Side-chain replacements in a minibinder against a Pseudomonadota kinase

The surface this binder covers is a largely nonpolar patch on a kinase from Pseudomonadota, formed by two helices, a short strand and the adjoining loops. The binder, 63 residues long, lays two helices of its own across it.

Target sequence: MLNQLPCLVVFSGLPGTGKTTMSKLLSAKLNAIYLRIDAIEQGMKAAGAKHIGAAGYVVAQAVAEANLLLSHSIVADCVNPVRDSRDGWHRVAAQASATLINIHLICTDEAEHKRRVEERSADIPGHVLPTWQAVLQHEFEQRHDDHLLLDTASLSVAELVESCATYIKRKHSPYDFDPGEALSQRRP

Starting binder: MIDLFDDDPDATRRDRERIYRQVERQAYRALRKFFGDEDPERVRRAVRSFVESQLEAFVPEER

A model of the two together, with the target as the first chain:
Amino acid sequence: MLNQLPCLVVFSGLPGTGKTTMSKLLSAKLNAIYLRIDAIEQGMKAAGAKHIGAAGYVVAQAVAEANLLLSHSIVADCVNPVRDSRDGWHRVAAQASATLINIHLICTDEAEHKRRVEERSADIPGHVLPTWQAVLQHEFEQRHDDHLLLDTASLSVAELVESCATYIKRKHSPYDFDPGEALSQRRP
Amino acid sequence: MIDLFDDDPDATRRDRERIYRQVERQAYRALRKFFGDEDPERVRRAVRSFVESQLEAFVPEER
């Protein structure tokens, strides 16, 4: 019987790369709490907030930390484009002693990516989806942290979910130090 | 590594509903600071909208 720390799984990627589809499927597979930053931000807008800034990430990260401390795993569905949001997720995982799993989605087939962005329907009431031009102009800072990179143009949904599951399993591999072993408890 | 749900769908649904009520309370506390104390009902509406969108993630999407 292997008990493992809760996982904080954070998706990143531009709109139209398949993050919501993948994050919903993976959250169901892991029995994890699904957090979608777009939904938090849309709820704030619906309640009258005009300037969201980083508030969606701040709220999501606070909720994630609280539930990780209760041993519930989290799947976060977000663009996660900049150091500040990424640092926030790293802080949450550290504070909750959770295993951090970063999954970055791209779509290297530009015609298919454009089609997905332009043909999507909003699935959150009132949410305004970005134009293709807005997606092209979206800044994505280079990542330096450990992550799984997946190209949603080249794999089926089933293959993508299995790749995620395999990566998560490796992060919890028996070849990592077992938190319950004395070797991993070398402080005092 | 990943436990599967047992095959009792009612127990699974009750557990996820309990978790989402907990998420709702935590989201309320966190979100409240962005609205201050001016209108607690606005904060509750924002939280309810968020939680409702999350509950739809339990139901398989039709393609």

Every structure here, and every gain, loss or tie, is a computational estimate rather than a measurement. In each trial a script makes replacements in the parent, meaning the best design so far, and the variant is compared with that parent. Replacements are always in the binder.

1. The predicted outcome of Phe5→Glu, Arg16→Ile and Gln22→Val for engagement of the target is a loss. In the parent, Phe5 has no lasting contact, Arg16 grazes target Asn31, and Gln22 in the first helix rests against target Leu70. The variant has no reliable placement on the kinase, so its contacts cannot tell us which replacement matters. The starting design remains the parent.

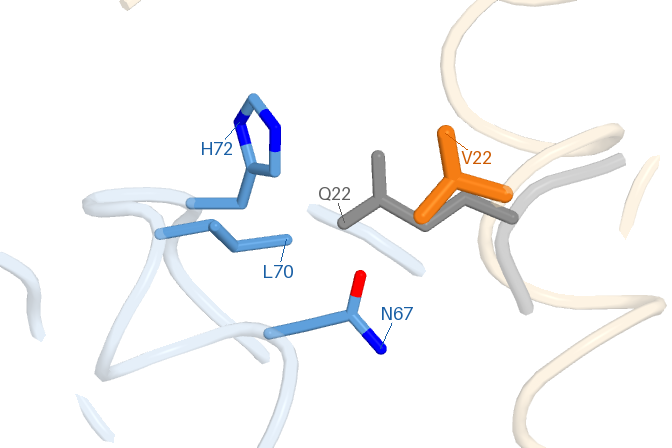
Gln22→Val beside target Asn67, Leu70 and His72, with the old side chain gray, the new one orange and target residues blue, as in all the close-ups. Each close-up shows one of several predicted models, with close polar atoms joined by dashes; the text follows the consensus of the predictions, so the two can differ.

2. If Arg42→Phe, Ala46→Asn and Arg63→Trp are applied, binding is predicted to go down. Binder Arg42 and Ala46, in the second helix, lightly touch the target around Ala47, while the terminal Arg63 has no steady partner. The variant cannot be placed with confidence. A larger polar group at position 46 may sit poorly so close to target Gly43 and Met44, but that is only an inference.

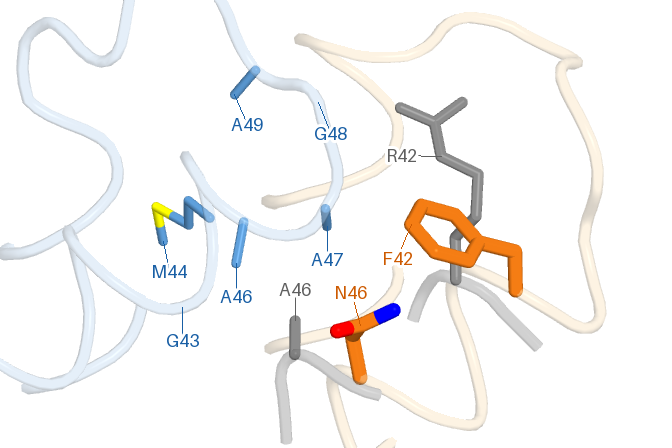
Ala46→Asn and Arg42→Phe near target Gly43, Met44, Ala47 and Gly48.

3. Predicted affinity after Ala30→Trp and Ala46→Val is reduced. Binder Ala30 sits against target Val59, and binder Ala46 skims target Gly43, Met44 and Ala47. Both small side chains grow, and no trustworthy complex emerges. Crowding by the broad indole or the branched valine is plausible, though the two cannot be separated.

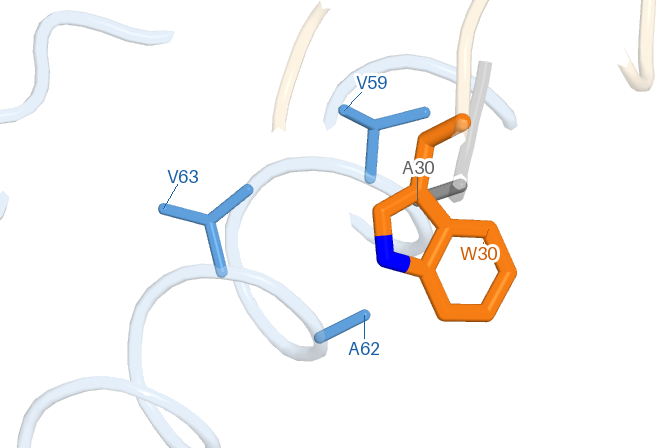
Ala30→Trp with target Val59, Ala62 and Val63.

4. For Phe34→Ala and Arg42→Gln, the computed effect on binding is unfavorable. Phe34, late in the binder's first helix, nestles among target Met44, Ala55, Val58 and Val59, whereas Arg42 is peripheral. The variant's position is uncertain. Removing a ring from that nonpolar cluster seems the likelier cause, since a methyl group cannot fill the same space.

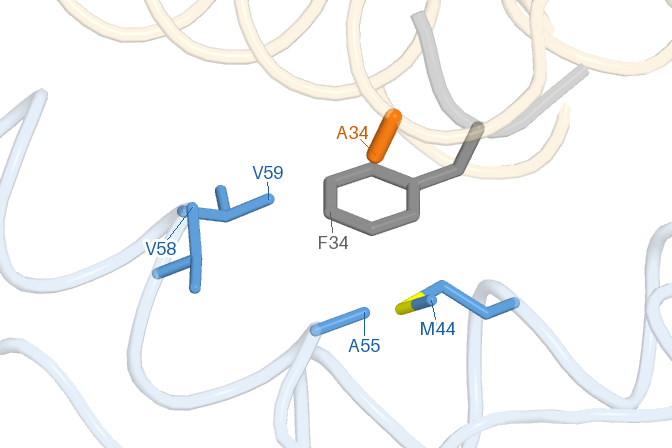
Phe34→Ala among target Met44, Ala55, Val58 and Val59.

5. The modelled outcome of Phe5→Tyr and Ala30→Phe is essentially no change. Position 5 stays without a steady contact. The new Phe30 keeps target Val59 and reaches Ala62 and Val63 too, so there is room for a ring here. Elsewhere, binder Gln54 loses its hydrogen bond to the backbone of target Tyr34, which may offset the added packing. The parent is kept.

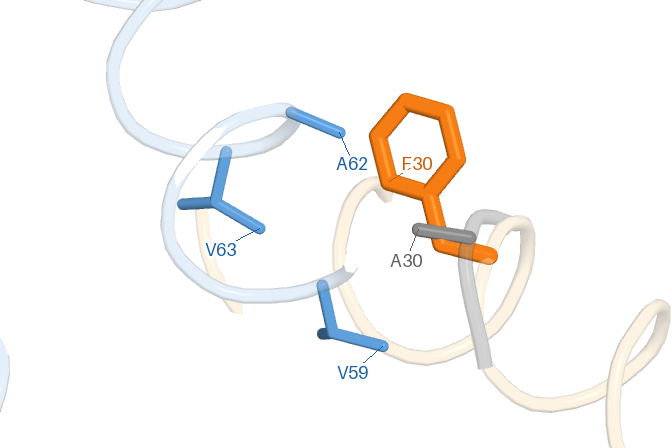
Ala30→Phe against target Val59, Ala62 and Val63.

6. With Arg16→Phe, Ala30→Gly and Phe35→Met applied, binding is expected to fall. In the parent, Arg16 is marginal, Ala30 meets target Val59, and Phe35, in the loop between the binder's helices, covers target Ala47 and Ala49. No dependable binding mode is found. Glycine removes a methyl and tends to loosen helices, and methionine lacks a flat ring, so either could contribute.

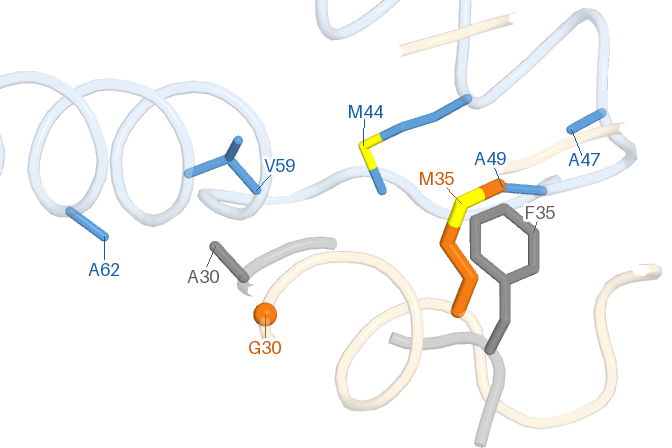
Phe35→Met and Ala30→Gly, with the variant laid onto the parent's pose, near target Met44, Ala47, Ala49 and Val59.

7. Affinity after Ile2→Phe, Arg16→Gln and Gln26→Met is predicted to be lower. Binder Ile2 touches target Leu30, and Arg16 only brushes target Asn31. Gln26 lies along target Val63 and Ala66 and hydrogen-bonds to Asn67. Methionine has similar reach but no amide to make that bond, a possible reason why the variant has no convincing placement.

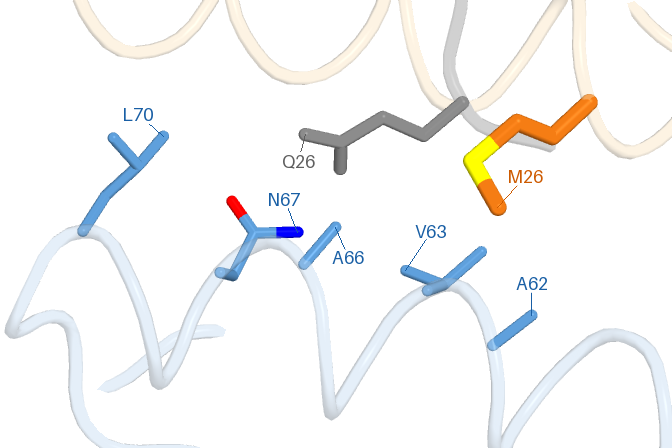
Gln26→Met beside target Val63, Ala66 and Asn67.

8. Gln54→Met with Ala57→Leu has a strongly favorable predicted effect on binding. Gln54, in the second helix, touched only target Tyr34 and hydrogen-bonded to its backbone. Met54 gives up that bond but spreads over Tyr34, Leu35, Arg36, Ala39 and Ile40, while position 57 moves from target Tyr34 to Lys24. The binder shifts, with its Ala46 settling onto target Gly43 and its Val23 leaving target Val63. A flexible, nonpolar side chain probably suits this junction of strand and helix, though Leu57 may share the credit. This variant becomes the parent.

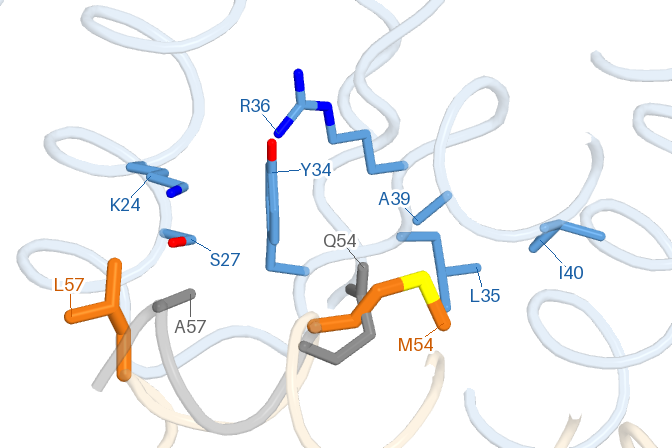
Gln54→Met and Ala57→Leu with target Lys24, Tyr34, Leu35, Arg36, Ala39 and Ile40.

9. The predicted outcome of Phe34→Tyr, Phe50→Leu and Leu57→Phe is a large loss. In the parent, Phe34 fills the cluster around target Met44 and Val59, Phe50 covers target Ala39 and Ile40, and Leu57 meets target Lys24. The variant cannot be reliably positioned. Tyrosine may push a hydroxyl into nonpolar surroundings, and leucine offers less surface than phenylalanine, but neither is tested alone.

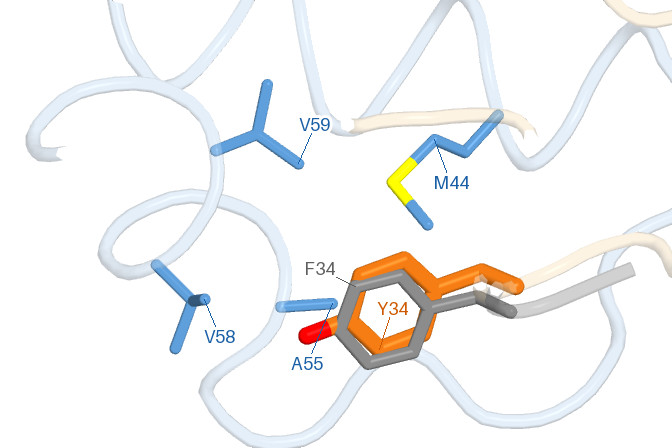
Phe34→Tyr among target Met44, Ala55, Val58 and Val59.

10. If Ile19→Ser and Gln26→Thr are made, modelled binding goes down. Ile19 sat firmly against target Ile33 and His72, which the small, polar Ser19 scarcely reaches. Thr26 keeps the contact with target Ala66 and the hydrogen bond to Asn67, and adds Val63 as the binder shifts. The contacts thus suggest that lost nonpolar bulk at position 19 is the larger cost.

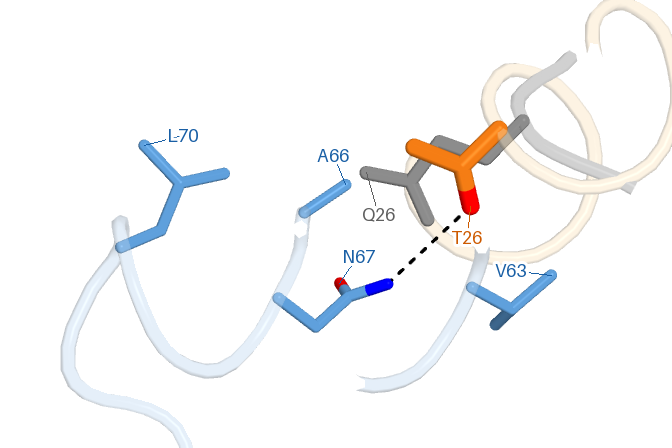
Gln26→Thr beside target Val63, Ala66, Asn67 and Leu70.

11. Predicted affinity after Gln22→Val and Met54→Gln is sharply reduced. Binder Gln22 only grazes target Asn67 and Leu70 in this parent, whereas Met54 spans the patch from target Tyr34 to Ile40. The variant has no credible placement. Returning a polar amide to that patch fits the reading of trial 8, but Val22 also appeared in the loss in trial 1 and may contribute.

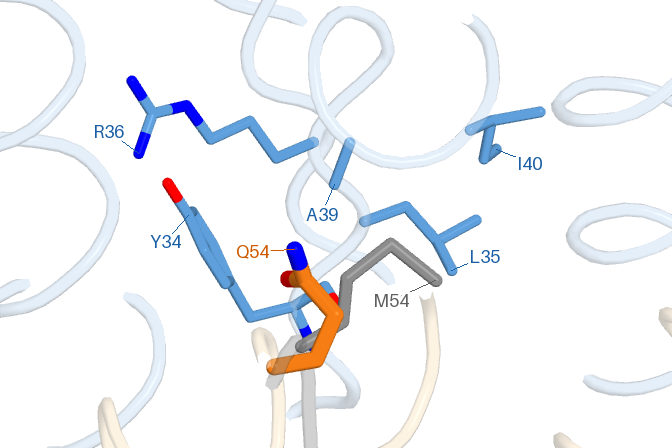
Met54→Gln with target Tyr34, Leu35, Arg36, Ala39 and Ile40.

12. For Phe50→Leu and Phe58→Ile, the computed effect on binding is strongly unfavorable. Leu50 keeps target Ile40 but loses Ala39. Phe58, in the binder's tail, lay against target Asn31 and Ala32, while Ile58 finds no steady partner. The binder moves, and although its Val23 regains target Val63, its Phe34, Ala46 and Met54 lose target Val58, Gly43 and Tyr34, respectively. The two rings may together help seat the whole interface.

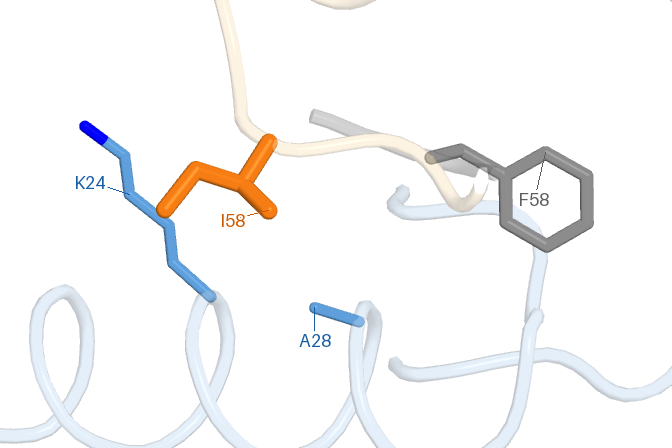
Phe58→Ile, with the old binder laid onto the new pose, near target Lys24 and Ala28.

13. The modelled outcome of Gln26→Thr, Phe50→His and Leu57→Tyr is a steep loss. Thr26 touches target Ala62, Val63 and Ala66, this time without bonding to Asn67. His50 leaves target Ala39 and Ile40 for Gly43, hydrogen-bonding to its backbone. Tyr57 extends from target Lys24 to Ser27, Ala28 and Tyr34. Binder Met54 gains a backbone-to-backbone hydrogen bond with target Tyr34 but stops packing against it and Arg36, and binder Ala46 loses target Gly43. The new contacts apparently cannot make up for those displaced.

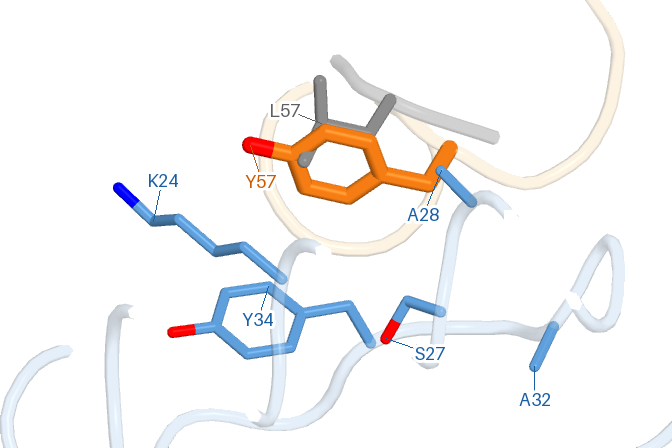
Leu57→Tyr with target Lys24, Ser27, Ala28 and Tyr34.

14. With Ile19→His, Leu55→Phe and Glu61→Gln applied, binding is predicted to weaken. His19 still meets target Ile33 and His72 and adds a hydrogen bond to the latter. Phe55 loses the light touch Leu55 had on target Ile33 and Tyr34, and position 61 has no steady contact either way. The binder shifts, and its Val23 regains target Val63. These contacts do not clearly explain the loss, though position 19 may prefer a nonpolar side chain, as in trial 10.

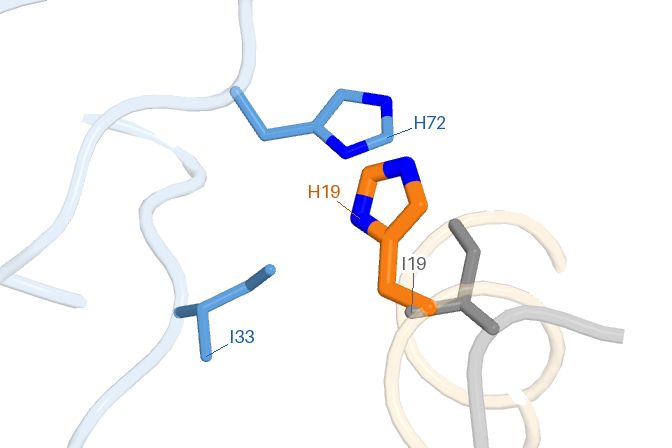
Ile19→His against target Ile33 and His72.

15. Computed affinity after Ala30→Gly, Phe34→Leu and Ser53→Met is greatly reduced. In the parent, Ala30 and Phe34 both bear on target Val59, and Ser53 just reaches target Ala39. No reliable complex is obtained. Trimming side chains on successive helical turns could leave a gap over Val59, although the role of Met53 is unknown.

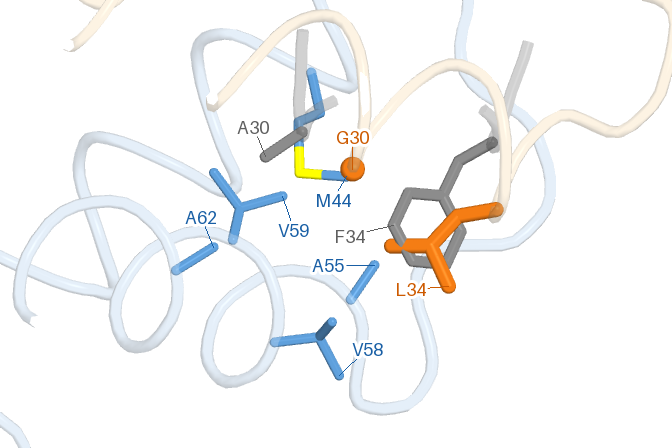
Phe34→Leu and Ala30→Gly near target Met44, Ala55, Val58 and Val59.

16. Asp8→Met, Ser53→Leu and Phe58→Tyr together have a favorable predicted effect on binding. Position 8 has no steady contact before or after. Ser53 only skimmed target Ala39, whereas Leu53 reaches Ile124, in a separate target loop. Tyr58 keeps an aromatic ring and moves from target Asn31 and Ala32 to Ala32 and Ile33. The leucine-isoleucine pairing and the reseated ring are both plausible sources of the gain. This variant becomes the parent.

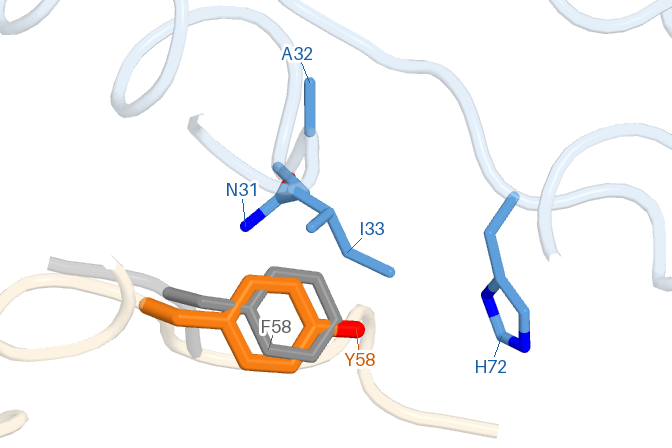
Phe58→Tyr with target Asn31, Ala32, Ile33 and His72.

17. The predicted outcome of Met54→Gln, Leu55→His and Glu61→Gln is a large loss. Gln54 recovers the backbone hydrogen bond to target Tyr34 and still touches that residue, but gives up Leu35, Arg36 and Ile40. His55 loses a faint contact with the target strand, and Gln61 leaves target Asn31. As the binder shifts, its Phe5, Arg16 and Leu57 pick up target Leu30, Asn31 and Lys24, respectively. Together with trials 8 and 11, this suggests that broad packing at position 54 is worth more than the hydrogen bond. The parent is kept.

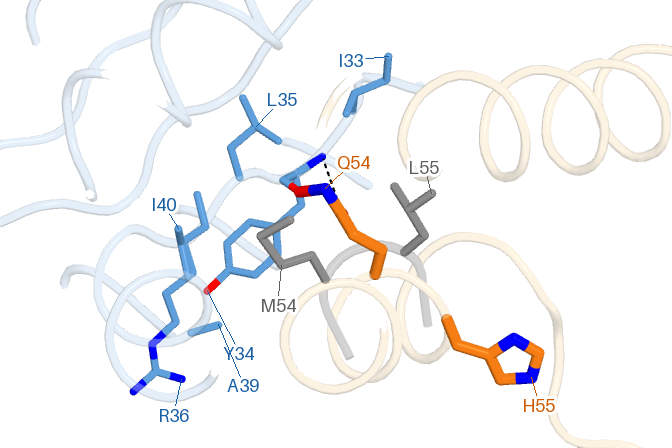
Met54→Gln and Leu55→His along target Ile33, Tyr34, Leu35, Arg36 and Ile40.

The best design overall is the one from trial 16, carrying Asp8→Met, Ser53→Leu, Gln54→Met, Ala57→Leu and Phe58→Tyr. It is predicted to bind far better than the start, and its interface is modelled with confidence.

Final binder: MIDLFDDMPDATRRDRERIYRQVERQAYRALRKFFGDEDPERVRRAVRSFVELMLELYVPEER

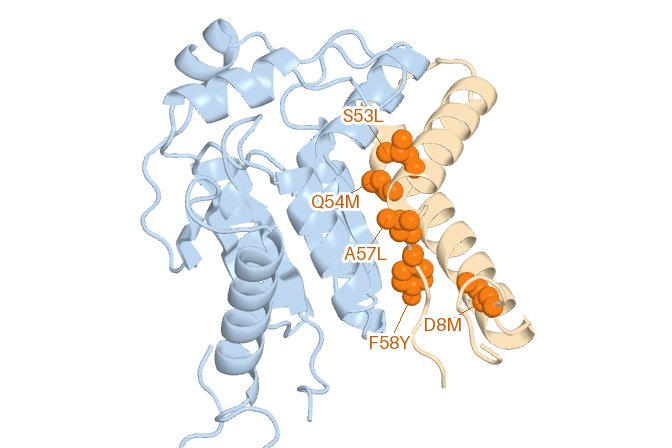
The whole final complex, with the target pale blue, the binder pale orange and the side chains that differ from the start as orange spheres.

What the predictions favor against this target is broad nonpolar coverage, though every trial combines replacements and so each positional preference is an inference. On the binder's first helix, that means Ile19 against target Ile33 and His72, Leu31 and Phe34 over target Met44 and Val59, and Phe35 just beyond, covering target Ala47 and Ala49. Gln22 and Gln26 supply polar partners for target Asn67. Alanine suffices at position 30, where phenylalanine also fits without a predicted gain.

On the second helix and tail, the predictions favor a small residue at 46 against target Gly43, phenylalanine at 50 over target Ala39 and Ile40, and leucine at 53 toward target Ile124. They also favor methionine at 54 across target Tyr34, Leu35, Arg36 and Ile40, and an aromatic ring at 58 beside target Ala32 and Ile33. Met8 and Leu57 are carried along without steady contacts in the final model.

The changes to avoid, on these predictions, are shrinking the rings at 34, 50 and 58, adding a hydroxyl at 34, putting glycine at 30, and making 19, 50 or 54 polar. Variants that gain a hydrogen bond at those last three positions are still predicted to bind less well than their parents.